Engineer: The target is phosphohistidine phosphatase from the Rhizobium/Agrobacterium group.

Target sequence: MRHAQAASSAASGRDFDRTLSDQGYAEAELVADKAIDLGYAPDCLISSTAIRCRQTAEIVRRTVRESLEIEFVDALYNSMPEIYATIIAGQSSNASVMLVGHNPSIDQLLEGLIGSAARRLALAGGYPTAGIAVLDYAPDRSQEGSGWILHDFVKP

Starting minibinder: QRRREISLLEVILRAAANVIKLRREILASGSSSDAARREDARLKKTLRRILALFRSYRAGQGPEPFADFVEDFLAQ

A model of the two together, with the target as the first chain:
Amino acid sequence: MRHAQAASSAASGRDFDRTLSDQGYAEAELVADKAIDLGYAPDCLISSTAIRCRQTAEIVRRTVRESLEIEFVDALYNSMPEIYATIIAGQSSNASVMLVGHNPSIDQLLEGLIGSAARRLALAGGYPTAGIAVLDYAPDRSQEGSGWILHDFVKP
Amino acid sequence: QRRREISLLEVILRAAANVIKLRREILASGSSSDAARREDARLKKTLRRILALFRSYRAGQGPEPFADFVEDFLAQ
């Protein structure tokens, strides 16, 4: 999941501290509701420590259930997509996880997992804010040998 | 803020542990199917990437018992 729309600046002047806009809150709520209705509620959340990611992840957590845990990884702030992929490699095959992070790394992660052709077909205009790429590990159906396929993409 | 922060080192170690476990399960099955061989190759590639990330994190820190263990495991 890419964090929802953020304000252009923070009162502190630090990018890390940029909060969601009013539109960002609305789109995060809409996307979270859609994902749950489609049966994509995660078993856990893993998020960047940036304030806009914390806010996006909290909206998802509240919408799914109050007991849903959020794990925060500071290394996801201004990171390469490899850190996201390493987190995925550490997850149990019996549980679903939602990652909340930043572009361009979230979009680059998606392309690396499903391949450039599948990514272009799914996302003609780029990876939108609050967008959720729903991925399945299906190595027998993967065309580029990464083992991942895009099952769905949820957006506001 | 939230108290559930996880370090990059913990991310690396969790990833390595899970990939090692999955590869051990394939090796223990004794399967020689194309699917099993392809999955084993993917797991080895993933573990080499995790090892590279660990070495980058620890650059210039001398002998690496974890890295030595992973290299020996990959040779099996």
């Amino acid at each position: 999941m890419r964090h929802a729309q953020a304000a252009s600046s923070a009162a502190s002047g630090r990018d890390f501290d940029r909060t969601l806009s009013d539109q960002g809150y609305a789109e995060a709520e809409l996307v979270a509701d859609k994902a749950i209705d489609l049966g994509y509620a995660p078993d856990c959340l893993i998020s960047s420590t940036a304030i806009r990611c914390r806010q996006t992840a909290e909206i998802v957590r509240r919408t799914v259930r109050e007991s849903l845990e959020i794990e925060f990884v500071d290394a996801l702030y201004n990171s390469m997509p490899e850190i996201y992929a390493t987190i995925i490699a550490g997850q149990s095959s019996n549980a679903s996880v939602m990652l909340v992070g930043h572009n361009p790394s979230i979009d680059q992660l998606l392309e690396g997992l499903i391949g450039s052709a599948a990514r272009r077909l799914a996302l003609a205009g780029g990876y939108p804010t609050a967008g959720i790429a729903v991925l399945d590990y299906a190595p027998d159906r993967s065309q580029e040998g990464s083992g991942w396929i895009l099952h769905d993409f949820v957006k506001p | 803020q939230r108290r559930r922060e996880i370090s990059l080192l913990e991310v690396i170690l969790r990833a390595a542990a899970n990939v090692i476990k999955l590869r051990r399960e394939i090796l223990a099955s004794g399967s020689s199917s194309d699917a099993a061989r392809r999955e084993d190759a993917r797991l080895k590639k993933t573990l080499r990437r995790i090892l590279a990330l660990f070495r980058s994190y620890r650059a210039g820190q001398g002998p690496e018992p974890f890295a030595d263990f992973v290299e020996d495991f990959l040779a099996q």

All structures and binding changes here are computational predictions rather than measurements.

What do the swaps I6L, L8I and E39M do to the binder?

Analyst: They give a poorer predicted binder, so the start remains the running best. Leu6, on the binder's strand, keeps isoleucine's contacts with target Glu71, Phe72 and Val73, and Ile8 in the first helix still meets target Ala75 and Ile83. In the second helix, Met39 touches target Tyr137 but loses glutamate's hydrogen bond to it, a plausible cost, though no swap is isolated.

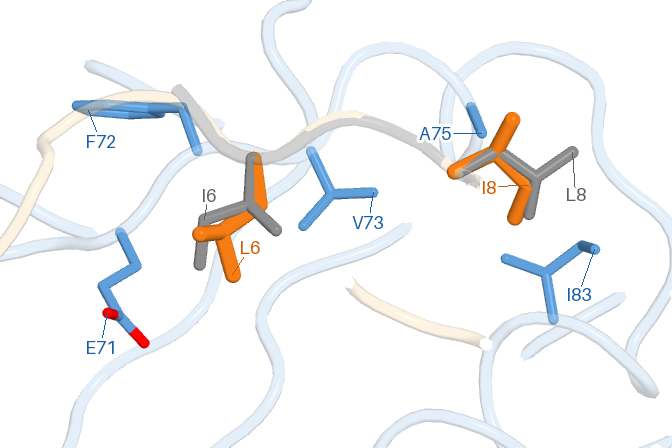
I6L and L8I near target Glu71, Val73, Ala75 and Ile83, with old side chains gray, new ones orange and target residues blue. Each close-up shows one of several predicted models, with close polar atoms joined by dashes; a bond that most other predictions lack is treated as absent in the text.

Engineer: What about R4L with I12L?

Analyst: That variant is far less likely to bind, by the model. Strand residue 4 keeps its backbone bond to target Phe72, adds another to Ile70 and rests against Glu69. First-helix residue 12 only grazes target Thr86 either way, while binder Leu53 loses its contact with that threonine. These changes don't readily explain so large a drop.

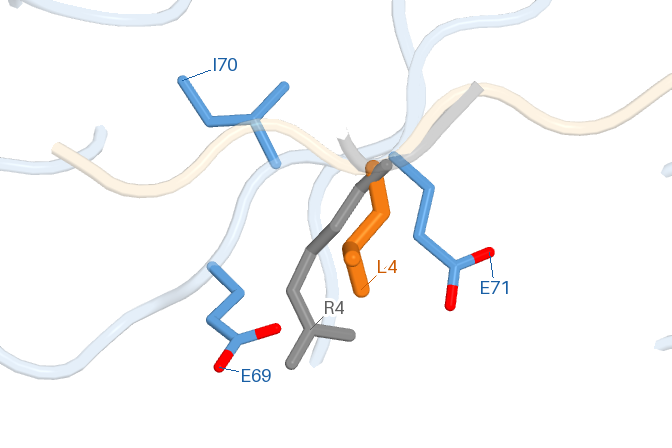
R4L beside target Glu69, Ile70 and Glu71.

Engineer: And A35R, in the second helix?

Analyst: Predicted binding is about the same, so it isn't kept. Alanine has no lasting contact, whereas arginine forms a salt bridge with target Asp140, and binder Arg2 gains a backbone bond to target Ile70. Added contacts need not bring a benefit.

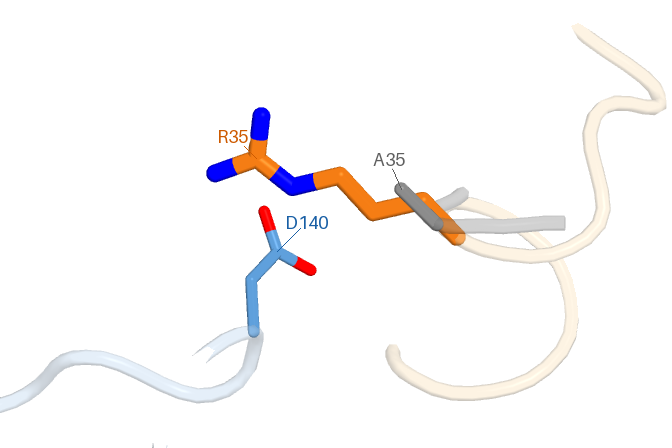
A35R with target Asp140.

Engineer: How do V19L and R49Q fare?

Analyst: They make a much poorer predicted binder, with no reliable placement on the target. Originally, Val19 in the first helix just brushes target Ala89, and Arg49 in the second brushes target Glu82. Such faint contacts leave the cause unclear.

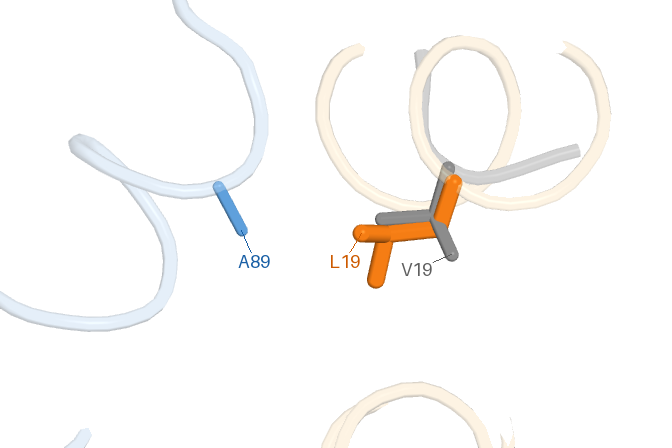
V19L with target Ala89.

Engineer: What happens with I6L, I12S and N18Q?

Analyst: Binding becomes far less likely, by the model, and the pose is uncertain. Asn18 in the binder's first helix normally lies against target Gly90 and hydrogen-bonds to the backbone of Ala89 and Gln91. The longer glutamine may spoil that fit, but the other swaps could also be responsible.

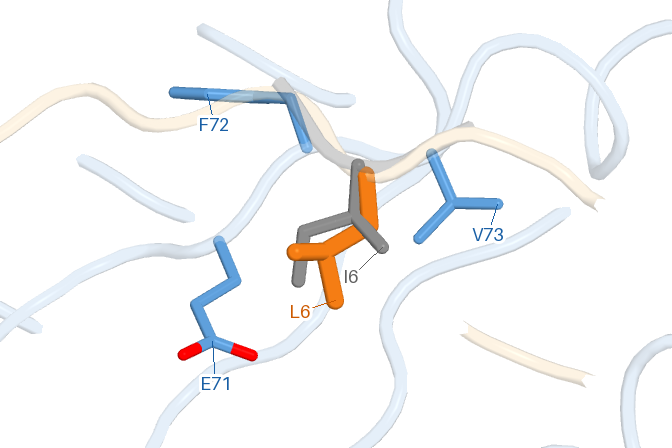
I6L beside target Glu71, Phe72 and Val73.

Engineer: And R2Q, I50A and L53E together?

Analyst: This is a far poorer predicted binder that finds no convincing pose. Beforehand, the binder's loop residue Arg2 has no steady partner, while in its second helix Ile50 skims target Ala89 and Leu53 covers target Ile83 and Thr86. Putting a charge on that largely nonpolar patch is probably costly, though its share is unknown.

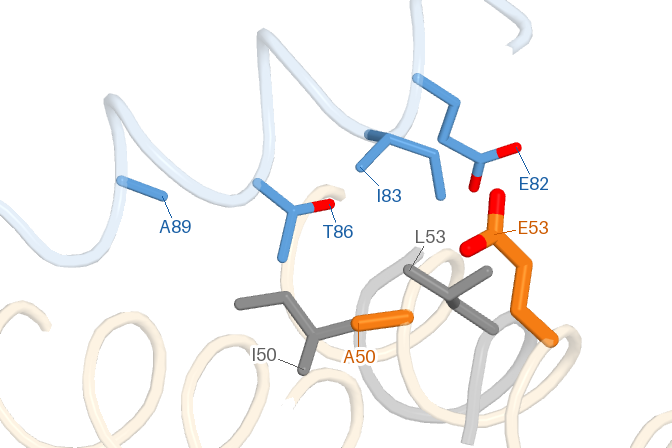
L53E and I50A near target Glu82, Ile83, Thr86 and Ala89, with the variant laid onto the earlier pose.

Engineer: What does R2P do alone?

Analyst: It yields a better predicted binder and becomes the running best. Where arginine has no stable contact, Pro2 makes a backbone hydrogen bond with target Ile70. Proline restricts the backbone, which may help align this loop with the target's strand.

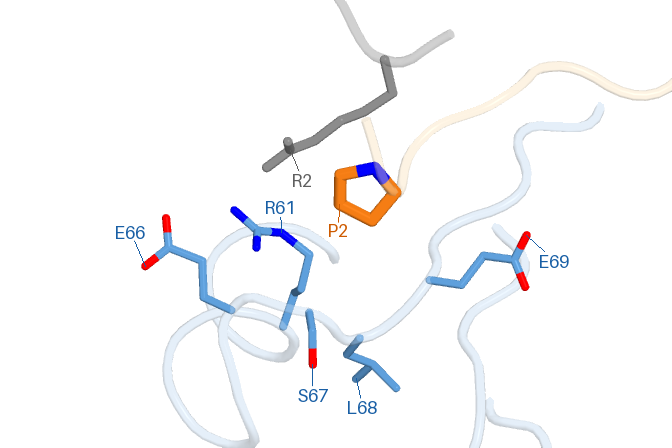
R2P near target Arg61 and Glu66 through Glu69, with the old binder laid onto the new pose.

Engineer: Building on that, what about V19F and I50H?

Analyst: The variant is much less likely to bind, by the model, and cannot be placed with confidence. Binder Val19 and Ile50 lightly touch target Ala89, with Ile50 also near Thr86. Rings may fit badly here or disturb the binder's own helices.

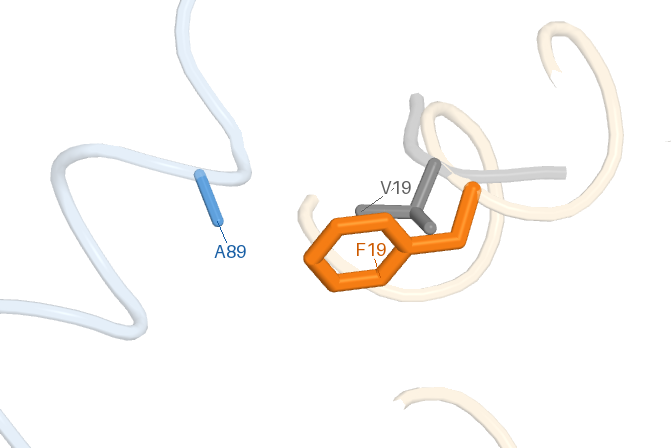
V19F with target Ala89.

Engineer: How about V11N with R42V?

Analyst: It is a far poorer predicted binder. Val11 in the first helix nestles against target Val73, Thr86 and Ile87, but polar asparagine retains only Ile87. Second-helix residue 42 trades a hydrogen bond to the backbone of target Gly145 for contact with Pro139 and Gly147. Binder Ile6 also loses target Val73, and binder Glu39 loses target Tyr137. Despite some new contacts nearby, either site could account for the decline.

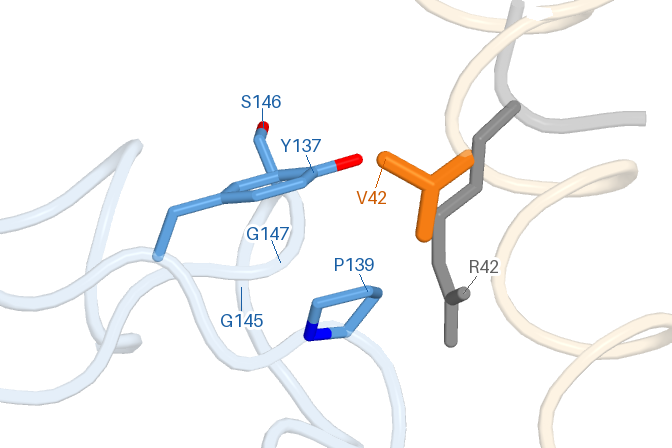
R42V among target Tyr137, Pro139, Gly145 and Gly147.

Engineer: And I6Y by itself?

Analyst: By the model, it is far less likely to bind. Tyrosine keeps the backbone bond to target Phe72 and the contact with Glu71, but loses Val73. Its large ring probably fits that spot less well than a branched aliphatic side chain.

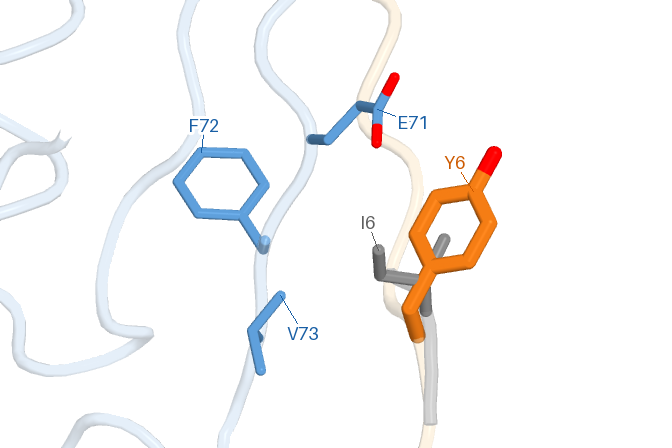
I6Y beside target Glu71, Phe72 and Val73.

Engineer: What comes of I6L, K45R and E64S?

Analyst: They produce a better predicted binder, and all three carry forward. Leu6 preserves the strand's contacts, and binder loop residue 64 has no steady partner before or after. In the second helix, Arg45 hydrogen-bonds to the backbone of target Gly145, where lysine has no lasting contact. Arginine's reach may help, but the gain belongs to the set.

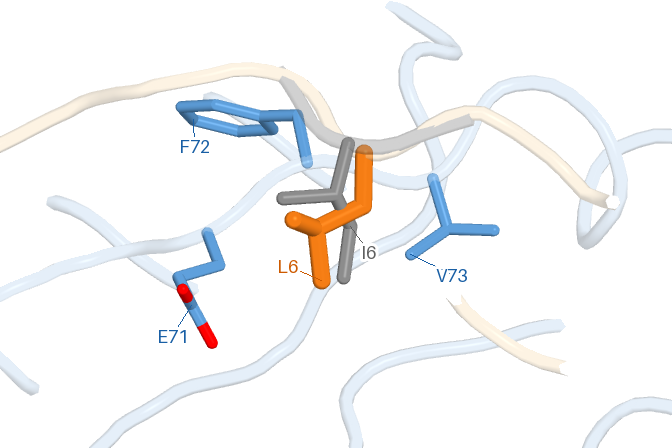
I6L against target Glu71, Phe72 and Val73.

Engineer: What does R42Y do from there?

Analyst: It makes a poorer predicted binder. Arg42 touches target Gly145 and bonds to its backbone, whereas tyrosine lies against target Tyr137 and Ser146 and bonds to Trp148. This target loop may prefer a flexible, positively charged hydrogen-bond donor.

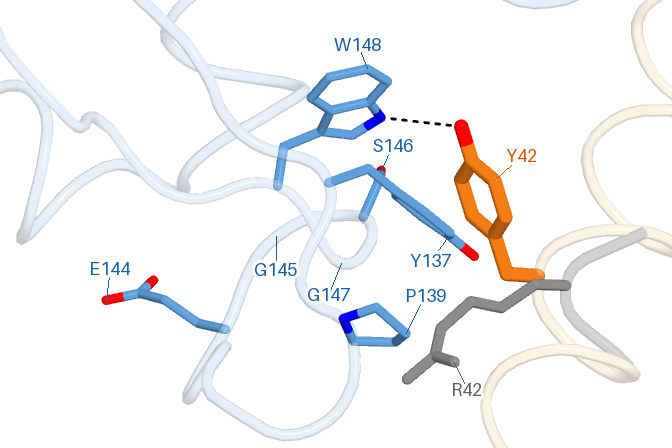
R42Y among target Tyr137, Gly145, Ser146 and Trp148.

Engineer: And E5Y with A15G?

Analyst: This variant is more likely to bind, by the model, and becomes the running best. Strand residue Glu5, salt-bridged to target Arg54 in the starting design, by now sits near the like-charged target Asp74. Tyr5 removes that charge, lies against target Thr49, Arg54 and Phe72, and hydrogen-bonds to Arg54. In the first helix, Gly15 gives up most of alanine's contact with target Thr86 and Ala89. Binder Ile50 now reaches Thr86, while binder Pro2 loses its backbone bond. Tyrosine looks the likelier contributor, but it isn't tested alone.

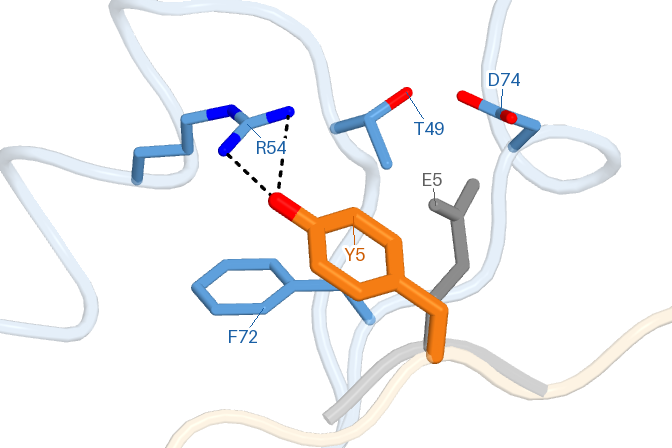
E5Y among target Thr49, Arg54, Phe72 and Asp74.

Engineer: How does R14K, in the first helix, compare?

Analyst: Predicted binding is essentially unchanged, and Arg14 stays. Lysine loses the salt bridge to target Glu71 and only skirts Glu71, Gly90 and Gln91. The bridge seems dispensable, at least while the positive charge remains.

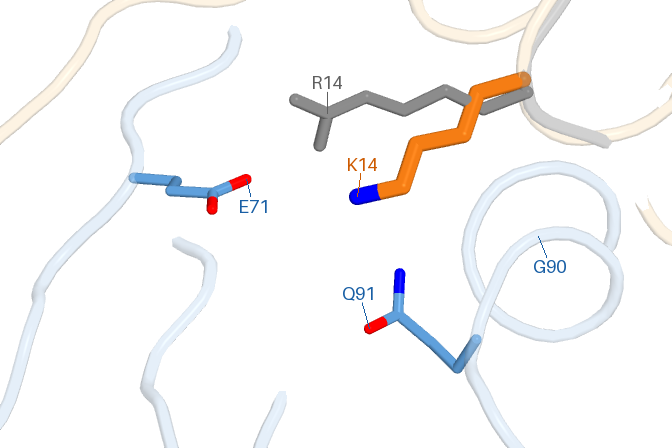
R14K near target Glu71, Gly90 and Gln91.

Engineer: What about I12S on its own?

Analyst: That gives a much poorer predicted binder. Either side chain hardly meets target Thr86, but binder Leu8 loses target Ala75 and Ile83, and binder Arg45 loses its bond to target Gly145. New contacts from binder Leu53 to target Glu82 and binder Tyr57 to target Ile83 don't compensate. Ile12 may brace the helices that present the interface.

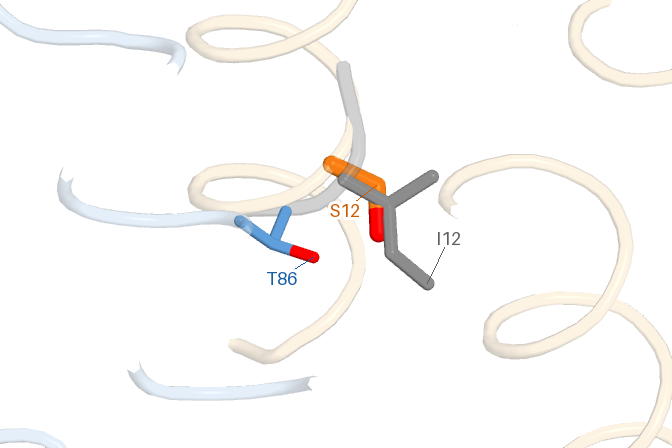
I12S with target Thr86.

Engineer: And L6K with E39M?

Analyst: The pair is far less likely to bind, by the model, and has no dependable pose. Lysine brings a charge to where Leu6 meets target Glu71 and the nonpolar Val73, while methionine cannot reproduce Glu39's hydrogen bond to target Tyr137. Either could matter.

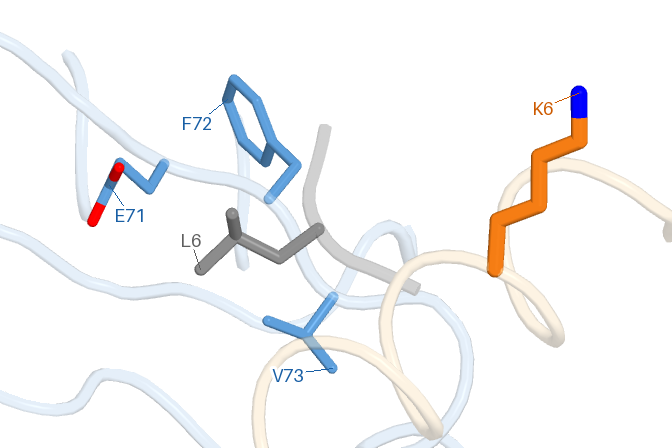
L6K beside target Glu71, Phe72 and Val73, with the variant laid onto the earlier pose.

Engineer: Which design comes out best overall?

Analyst: The one carrying R2P, E5Y, I6L, A15G, K45R and E64S. It is a far better predicted binder than the start, with a confidently modelled interface.

Its sequence: QPRRYLSLLEVILRGAANVIKLRREILASGSSSDAARREDARLKRTLRRILALFRSYRAGQGPSPFADFVEDFLAQ

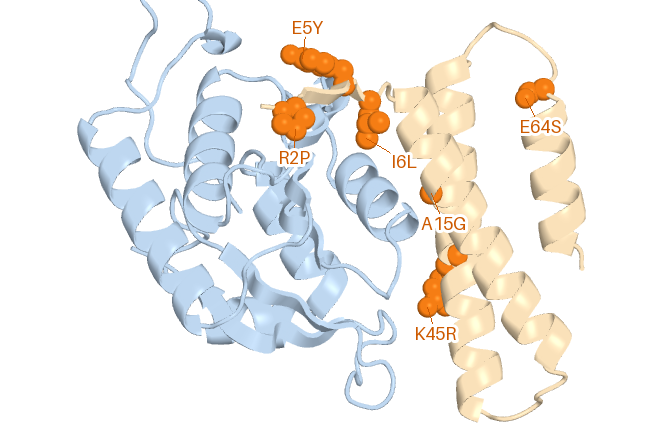
The final complex, with the target pale blue, the binder pale orange and side chains that differ from the start as orange spheres.

Engineer: So what does this target want from a binder?

Analyst: The predictions favor a strand whose residues 4 and 6 pair with the backbone of target Phe72, preceded by proline at 2. Tyrosine at 5 suits the surface around target Arg54, and leucine or isoleucine at 6 covers target Val73.

On the binder's helices, they favor nonpolar Leu8, Val11, Ile50 and Leu53 over the target patch around Ile83, Thr86 and Ile87, apparently supported by binder Ile12. Hydrogen bonds complete the interface: binder Asn18 to the backbone of target Ala89 and Gln91, and binder Glu39, Arg42 and Arg45 to target Tyr137 or Gly145.

They disfavor tyrosine at binder positions 6 and 42 and serine at 12. Less certainly, because those swaps come in combinations, they also disfavor polar or charged replacements at 6, 11, 50 and 53, larger residues at 19, and methionine at 39.